# Redesigning a minibinder for the chloroplast ATP synthase epsilon subunit

The target is the ATP synthase CF1 epsilon subunit from Eustigmatophyceae: MLLKTKIIATNRTVEHKVQQAVLPTLSGEIGILPNHIPILTGLETGVVRLKIDGRWLPIIIVDGIAKVNNNELVLIVRILEEIQDLGEITLDQAKQALTEATEACTKATNPKDRLLATINFRRTLARYQALAFSANSSQI

The starting design is a 74-residue minibinder: EKKKRYYLVFQYDEDGRLIIKIFDENGNEIAVFVGGRYILLLDIDIDFDSSSSSSVVVYDDDGIVTVLVLEEER

Structure prediction before any mutation:
């Protein structure tokens, strides 16, 4: 059976019917199968994974909430990115960007710069994780 | 046409923890999410199905504070 999934973001909305979804929560990753019990939970910046036709599609999200009810999964997130949105970036380039984002966090000296660096670090980490997952997609 | 409307406010506390507040169209705070934990202030009946939900960004401060309006057709 399939789970009707809708992701609503500030920059776009996507819809899929999926065999399974894996969501990044602060208490760890949670798996959602069709006919899952109702839930309402917060999402951290990370990678949502959707199983479609036996294959996993990674989707990068920035901040959100998830609601499951009546065999429907709805995510409301601040930002949504897919691998093709990242251009021709290689995994090594994404890892370098992550190193630079980490250094920016340690060098920030005022609260606003520290927050912006933290936000950028979390997003950069999620991008790296999605690219790494995509490079090894046959394993999941 | 009468649409059910929610305001979602994405923000961070002074420690950098994510805070998401949900308000109804009358400005009542109905839920708060803090670091993935939430406090349900009122019974939330938000219908986010694919046929009735849409969103509009009405405020964004460099990704620090974002206000998103979610409309449900009913």
């Amino acid at each position: 059976m399939l789970l009707k999934t809708k992701i609503i973001a500030t920059n776009r909305t996507v819809e899929h019917k999926v065999q399974q979804a894996v969501l990044p929560t602060l208490s760890g990753e949670i798996g959602i199968l069709p006919n899952h019990i109702p839930i309402l939970t917060g999402l951290e910046t990370g990678v949502v994974r959707l199983k479609i036709d036996g294959r996993w599609l990674p989707i990068i999200i920035v901040d959100g909430i998830a609601k499951v009810n009546n065999n429907e999964l709805v995510l409301i997130v601040r930002i949504l990115e897919e691998i093709q949105d990242l251009g021709e970036i290689t995994l090594d380039q994404a890892k370098q960007a992550l190193t630079e984002a980490t250094e920016a966090c340690t060098k920030a000296t005022n609260p606003k710069d520290r927050l912006l660096a933290t936000i950028n670090f979390r997003r950069t980490l999620a991008r790296y994780q999605a690219l790494a997952f995509s490079a090894n997609s046959s394993q999941i | 046409e009468k649409k059910k409307r929610y305001y979602l406010v994405f923000q961070y506390d002074e420690d950098g923890r994510l805070i998401i507040k949900i308000f109804d169209e009358n400005g009542n705070e109905i839920a708060v999410f803090v670091g993935g934990r939430y406090i349900l202030l009122l019974d939330i009946d938000i219908d986010f199905d694919s046929s009735s939900s849409s969103s509009v960004v009405v405020y964004d401060d460099d990704g620090i504070v974002t206000v998103l309006v979610l409309e449900e057709e009913r």

The site spans target strands bearing Lys6, Leu40, Ile65, Lys67 and Arg78, neighbouring loops, and a helical patch from Lys112 to Arg122. All structures and binding effects here are predicted, not measured. Each mutant is built from and compared with the reference, the best design so far.

## Gly63Glu and Thr66Trp

How do Gly63Glu and Thr66Trp look for binding? Poor; predicted binding deteriorates. The binder's Gly63 backbone and Thr66 both hydrogen-bond to target Arg78, and both bonds vanish. Trp66 lies against Arg78 and target Ile119, but its bulk apparently cannot compensate. Either change could be responsible.

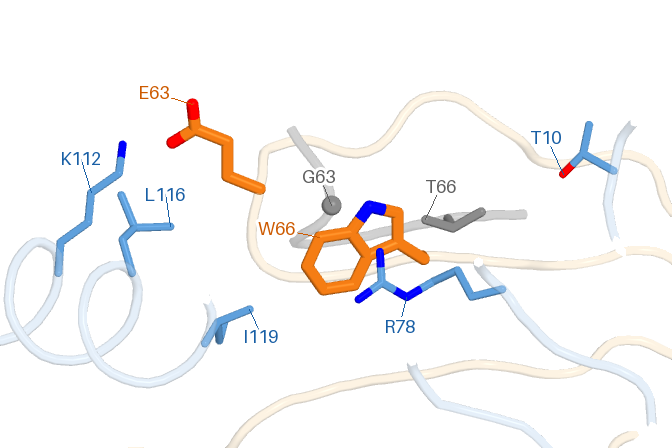
Thr66Trp and Gly63Glu near target Arg78, Lys112, Leu116 and Ile119, with old side chains gray, new ones orange and target residues blue. Throughout, dashed lines are the polar contacts of just the one model drawn; the text follows the consensus of the predictions, so the two can differ.

## Tyr38Met, Asp49Thr and Gly63Ala

What would you expect Tyr38Met, Asp49Thr and Gly63Ala to do to binding? Probably nothing. Thr49 replaces a like-charge encounter with target Glu72 by a hydrogen bond, while Ala63 loses the backbone bond to target Arg78, so the effects may cancel. Met38 touches target Leu40, as tyrosine did.

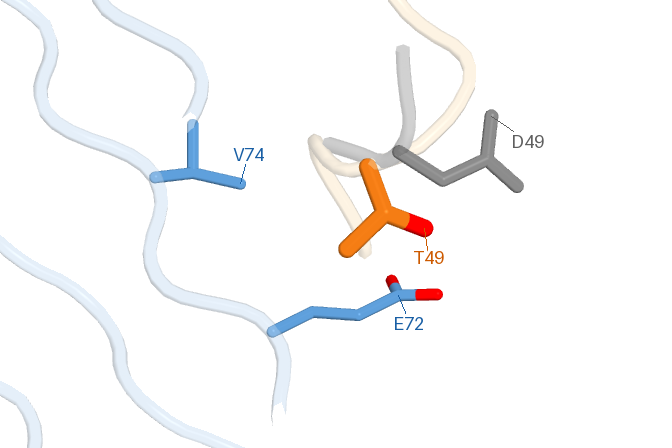
Asp49Thr beside target Glu72 and Val74.

## Val34Ser, Gly35Lys and Val65Thr

Do Val34Ser, Gly35Lys and Val65Thr leave binding unchanged? No, predicted binding goes up, and this mutant becomes the reference. The new residues' contacts don't explain it: Ser34 and Lys35 only graze target Leu26, and Thr65 has no stable partner. The benefit may be indirect, as binder Leu8, Phe10 and Leu18 now meet target Ile65, Gly64 and Leu26, respectively.

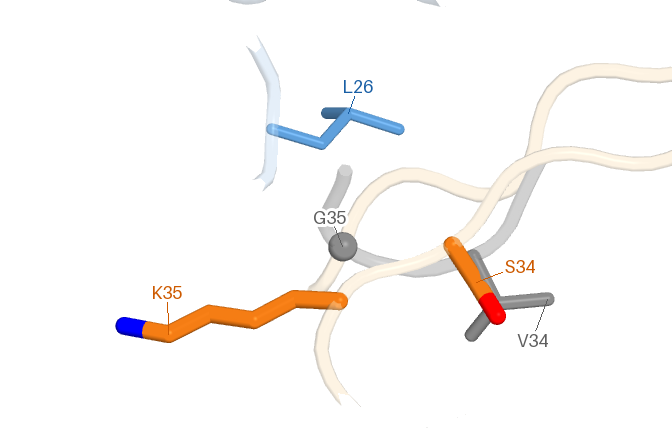
Gly35Lys and Val34Ser near target Leu26, with the old binder overlaid on the new pose.

## Phe10Tyr and Ser54Pro

Do Phe10Tyr and Ser54Pro improve or worsen binding? They are predicted to worsen it. Tyr10 stays against target Asp63 and Gly64, and Pro54 settles onto target Ile8, but binder Tyr12 and Leu18 stop resting on Asp63. The added hydroxyl or the stiffer loop could be the cause.

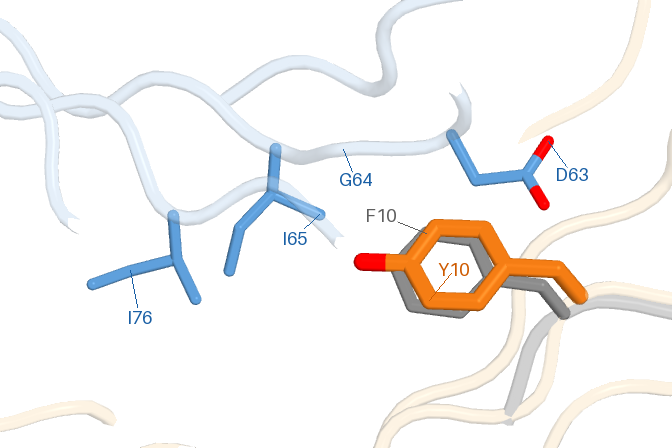
Phe10Tyr among target Asp63, Gly64, Ile65 and Ile76.

## Ser51Leu

Does Ser51Leu make the binder stickier? Yes, stickier in the model, and the change is kept. Ser51 only skims target Lys4, Lys6 and Glu72, whereas Leu51 forms a backbone hydrogen bond to Lys6. Binder Asp49 gains one too, and Ser53 reaches target Arg12. A leucine side chain cannot hydrogen-bond, so it probably helps by reseating the loop.

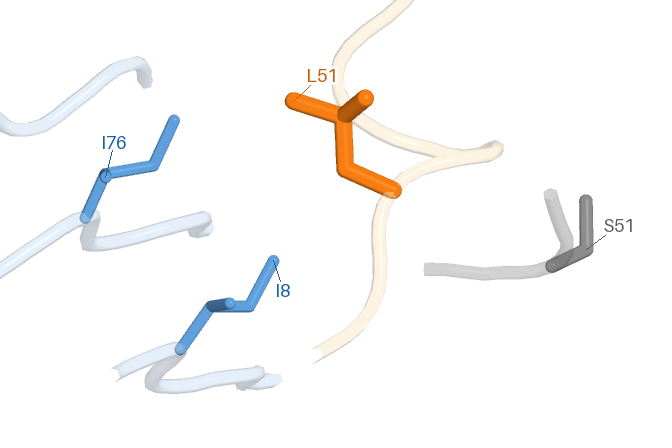
Ser51Leu near target Ile8 and Ile76, with the old binder overlaid on the new pose.

## Ile44Phe and Val69Ile

How do Ile44Phe and Val69Ile look for binding? Promising: predicted binding improves, and both join the reference. Ile44 touches target Leu40; the broader Phe44 also covers Ile65 and Lys67, adding a backbone hydrogen bond to the lysine. Binder Phe48 moves from Lys67 to target Lys4, Thr5 and Lys6. Ile69 makes no lasting contact, so Phe44 is the likelier contributor, though it is never tested alone.

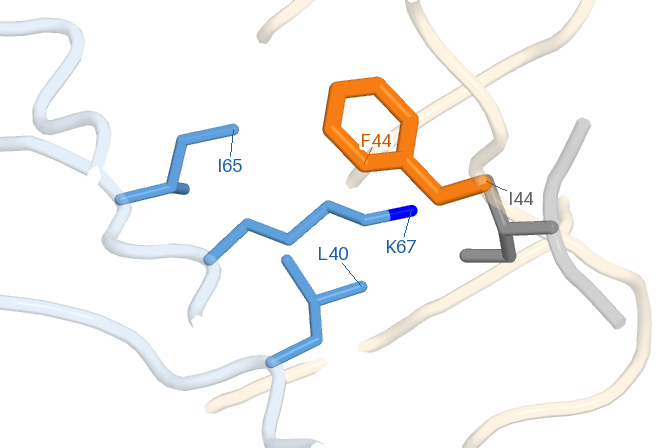
Ile44Phe beside target Leu40, Ile65 and Lys67.

## Phe10Met, Leu40Ile and Ile64Ser

What should Phe10Met, Leu40Ile and Ile64Ser do to binding? Probably weaken it greatly. Binder Ile64 nestles among target Lys112, Leu115 and Leu116, and small, polar serine all but abandons that greasy patch. Met10 trades target Gly64 for Arg78, Ile40 has no stable partner, and binder Phe44 leaves target Ile65 and Lys67. The blame cannot be divided.

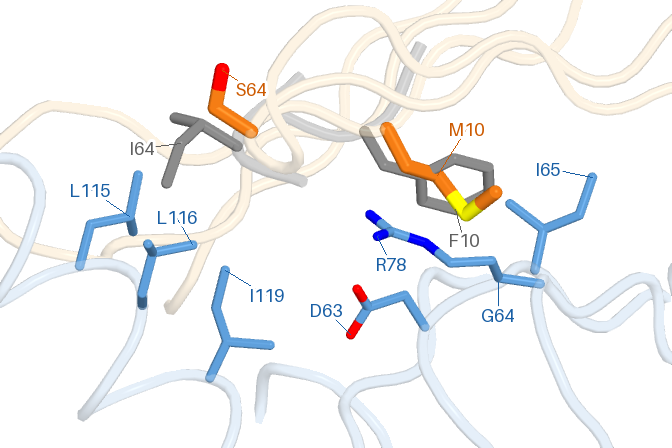
Phe10Met and Ile64Ser with target Asp63, Gly64, Arg78, Leu115 and Leu116.

## Phe10Ile and Phe48His

Do Phe10Ile and Phe48His leave binding unchanged? No, predicted binding falls sharply. The smaller, more polar His48 keeps the backbone bond to target Lys6 and contact with Glu72 and Val74, but gives up Lys4, Thr5 and Leu73. Ile10, like methionine, swaps target Gly64 for Arg78. Either lost phenyl ring may matter.

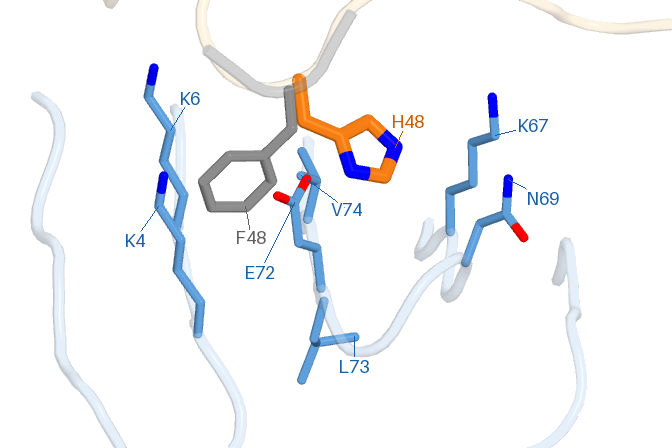
Phe48His among target Lys4, Lys6, Glu72, Leu73 and Val74.

## Ile20Val and Phe33Val

Do Ile20Val and Phe33Val help or hurt binding? They hurt it badly in the prediction. Both shorter side chains lose target Gly42, and Val20 exchanges target Leu26 for Ile65. Binder Phe44 also slips off Ile65 and Lys67. Glycine offers no side chain, so the binder probably needs bulk to fill this space.

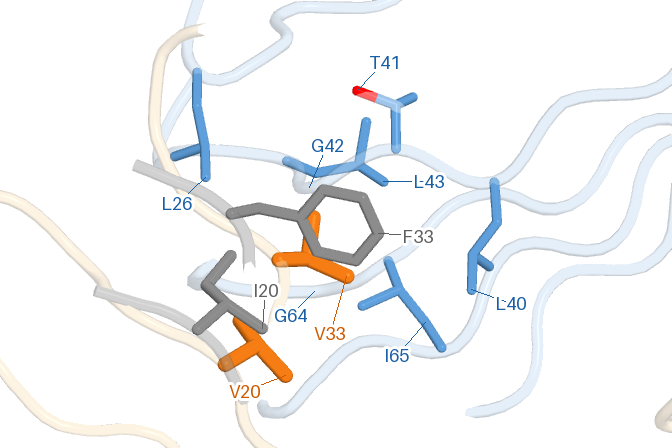
Phe33Val and Ile20Val near target Leu26, Leu40, Thr41, Gly42 and Ile65.

## Leu40Phe and Asp49Thr

Do Leu40Phe and Asp49Thr make the binder stickier? No, less sticky, as modelled. In this reference, Asp49 has a salt bridge to target Lys4, which neutral threonine cannot keep. Thr49 gains a backbone bond to target Lys6, but binder Phe48 withdraws from that strand, and Phe40 finds no partner. The lost bridge may explain why this mutant fares worse than the earlier one with Thr49, although the accompanying changes differ.

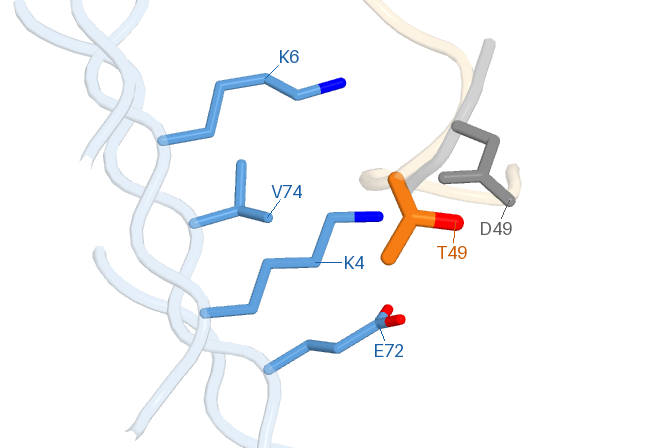
Asp49Thr with target Lys4, Lys6, Glu72 and Val74.

## Asp62Arg

How does Asp62Arg look for binding? Very poor; predicted binding deteriorates steeply. Asp62 only brushes target Leu116, while Arg62 leans on that leucine but brings positive charge close to target Lys112. Repulsion is a plausible cause, and binder Phe44 and Phe48 lose contacts too.

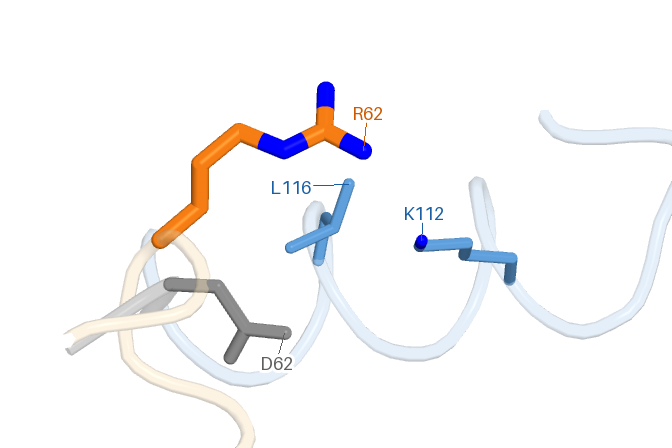
Asp62Arg near target Lys112 and Leu116, with the old binder overlaid on the new pose.

## Thr66Gln

What would you expect Thr66Gln to do to binding? Probably weaken it a lot. Thr66 rests against target Arg78, and Gln66 adds a hydrogen bond to it, but the whole binder shifts and its Phe44 loses target Ile65 and Lys67. Together with the tryptophan mutant, this suggests that larger side chains fit badly here.

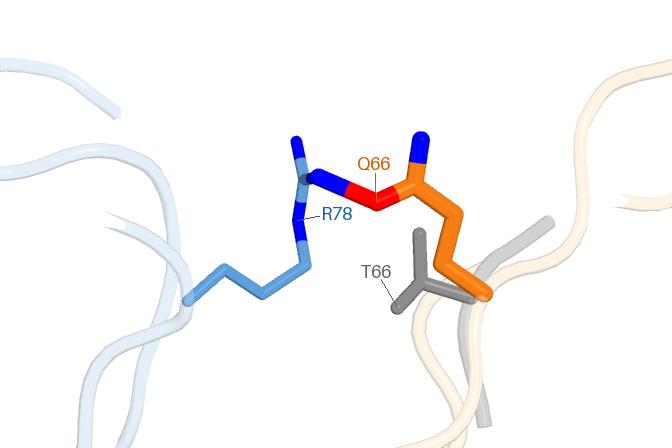
Thr66Gln beside target Arg78.

## Ser53Ile

Does Ser53Ile leave binding unchanged? No, computed binding drops heavily. Ser53 touches target Arg12 and makes a backbone hydrogen bond to Thr13. Ile53 forfeits both for target Ile8, Ala9, Thr10 and Ile76, and binder Phe44 is dislodged again. The hydrophobic side chain seems to pull the loop out of place.

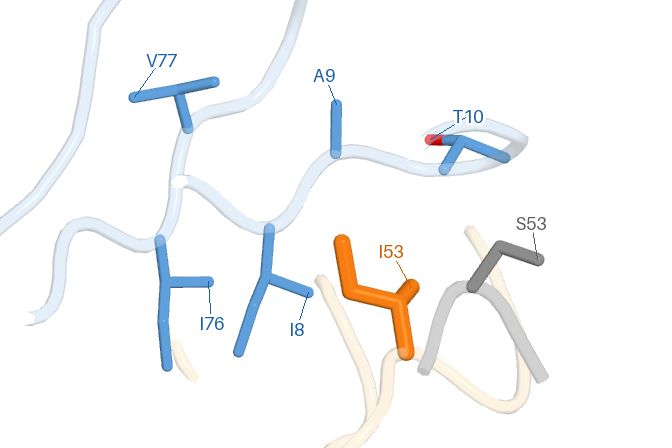
Ser53Ile near target Ile8, Ala9, Thr10 and Ile76, with the old binder overlaid on the new pose.

## Phe10Trp and Asp45Pro

Do Phe10Trp and Asp45Pro improve or worsen binding? They worsen it markedly in the model. Trp10 extends beyond target Asp63 and Gly64 to Ile65, while Pro45 loses a faint contact with target Lys67. Binder Phe44 loses Ile65 and its bond to Lys67, perhaps crowded by the larger ring or constrained by the adjacent proline.

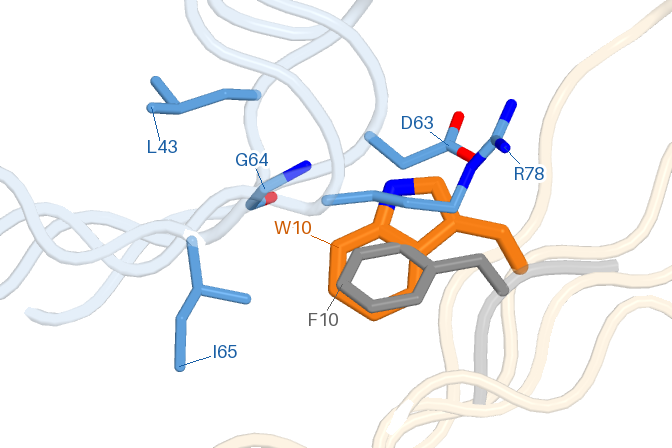
Phe10Trp among target Asp63, Gly64, Ile65 and Arg78.

## Leu40Ile, Ser53Glu and Asp62Asn

Do Leu40Ile, Ser53Glu and Asp62Asn make the binder stickier? No, the prediction is about equally sticky, so the reference stays. Glu53 preserves serine's contacts with target Arg12 and Thr13, adds a hydrogen bond to Thr13 and reaches Asn11. Binder Ile40 meets target Leu40, and Asn62 still just skims target Leu116. Losing the bridge from binder Asp49 to target Lys4 may offset the gains.

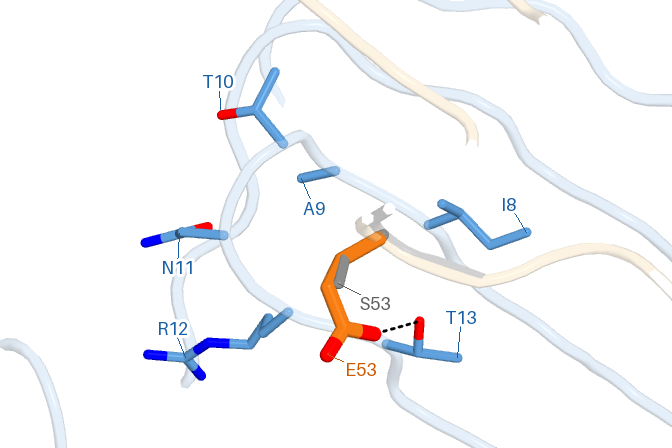
Ser53Glu beside target Asn11, Arg12 and Thr13.

## Ser53Arg

How does Ser53Arg look for binding? Very poor; predicted binding is much weaker. Arg53 retains the backbone bond to target Thr13 but loses Arg12, and binder Phe44 leaves target Ile65 and Lys67. Since glutamate appears tolerated, positive charge beside Arg12 is a likelier problem than length alone.

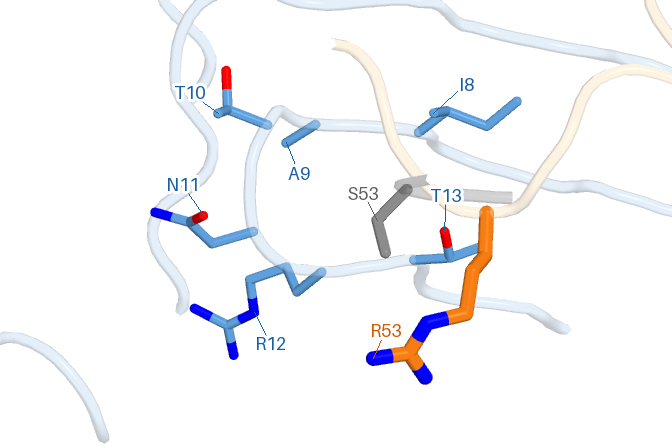
Ser53Arg near target Asn11, Arg12 and Thr13.

## What this target wants

The best design carries Val34Ser, Gly35Lys, Ile44Phe, Ser51Leu, Val65Thr and Val69Ile. It has a confidently modelled interface and is predicted to bind far better than the start.

Its sequence is: EKKKRYYLVFQYDEDGRLIIKIFDENGNEIAVFSKGRYILLLDFDIDFDSLSSSSVVVYDDDGITTVLILEEER

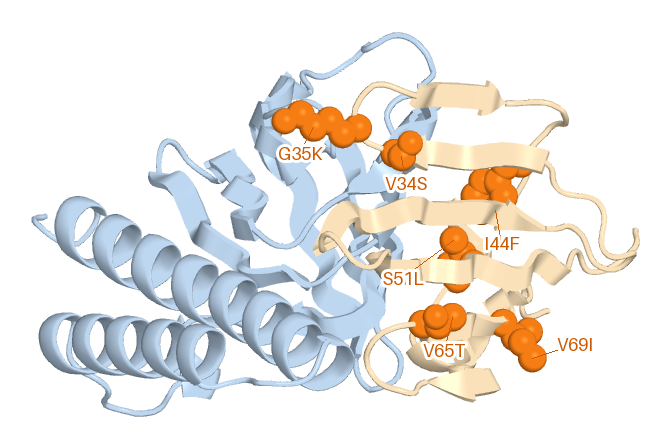
The final complex, with the target pale blue, the binder pale orange and side chains that differ from the start as orange spheres.

The predictions favor broad hydrophobic coverage. Binder Phe44 spans target Leu40, Ile65 and Lys67, and many of the worst mutants loosen its hold, even from a distance. Phe48 covers the target strands around Lys6 and Val74, Phe10 sits on Asp63 and Gly64, Ile20 and Phe33 fill the space at Gly42, and Ile64 meets the helix. Every mutant replacing one of these five fares worse, though always with other changes present.

In the binder's loop, the predictions favor Leu51, probably an acidic residue at 49 for target Lys4, and serine or possibly glutamate at 53. Compact threonine suits position 66, against target Arg78. They disfavor arginine at 53 or 62 near the target's positive charges, isoleucine at 53, and larger residues at 66. A new local contact seems to be worth little if it unseats the rest of the interface.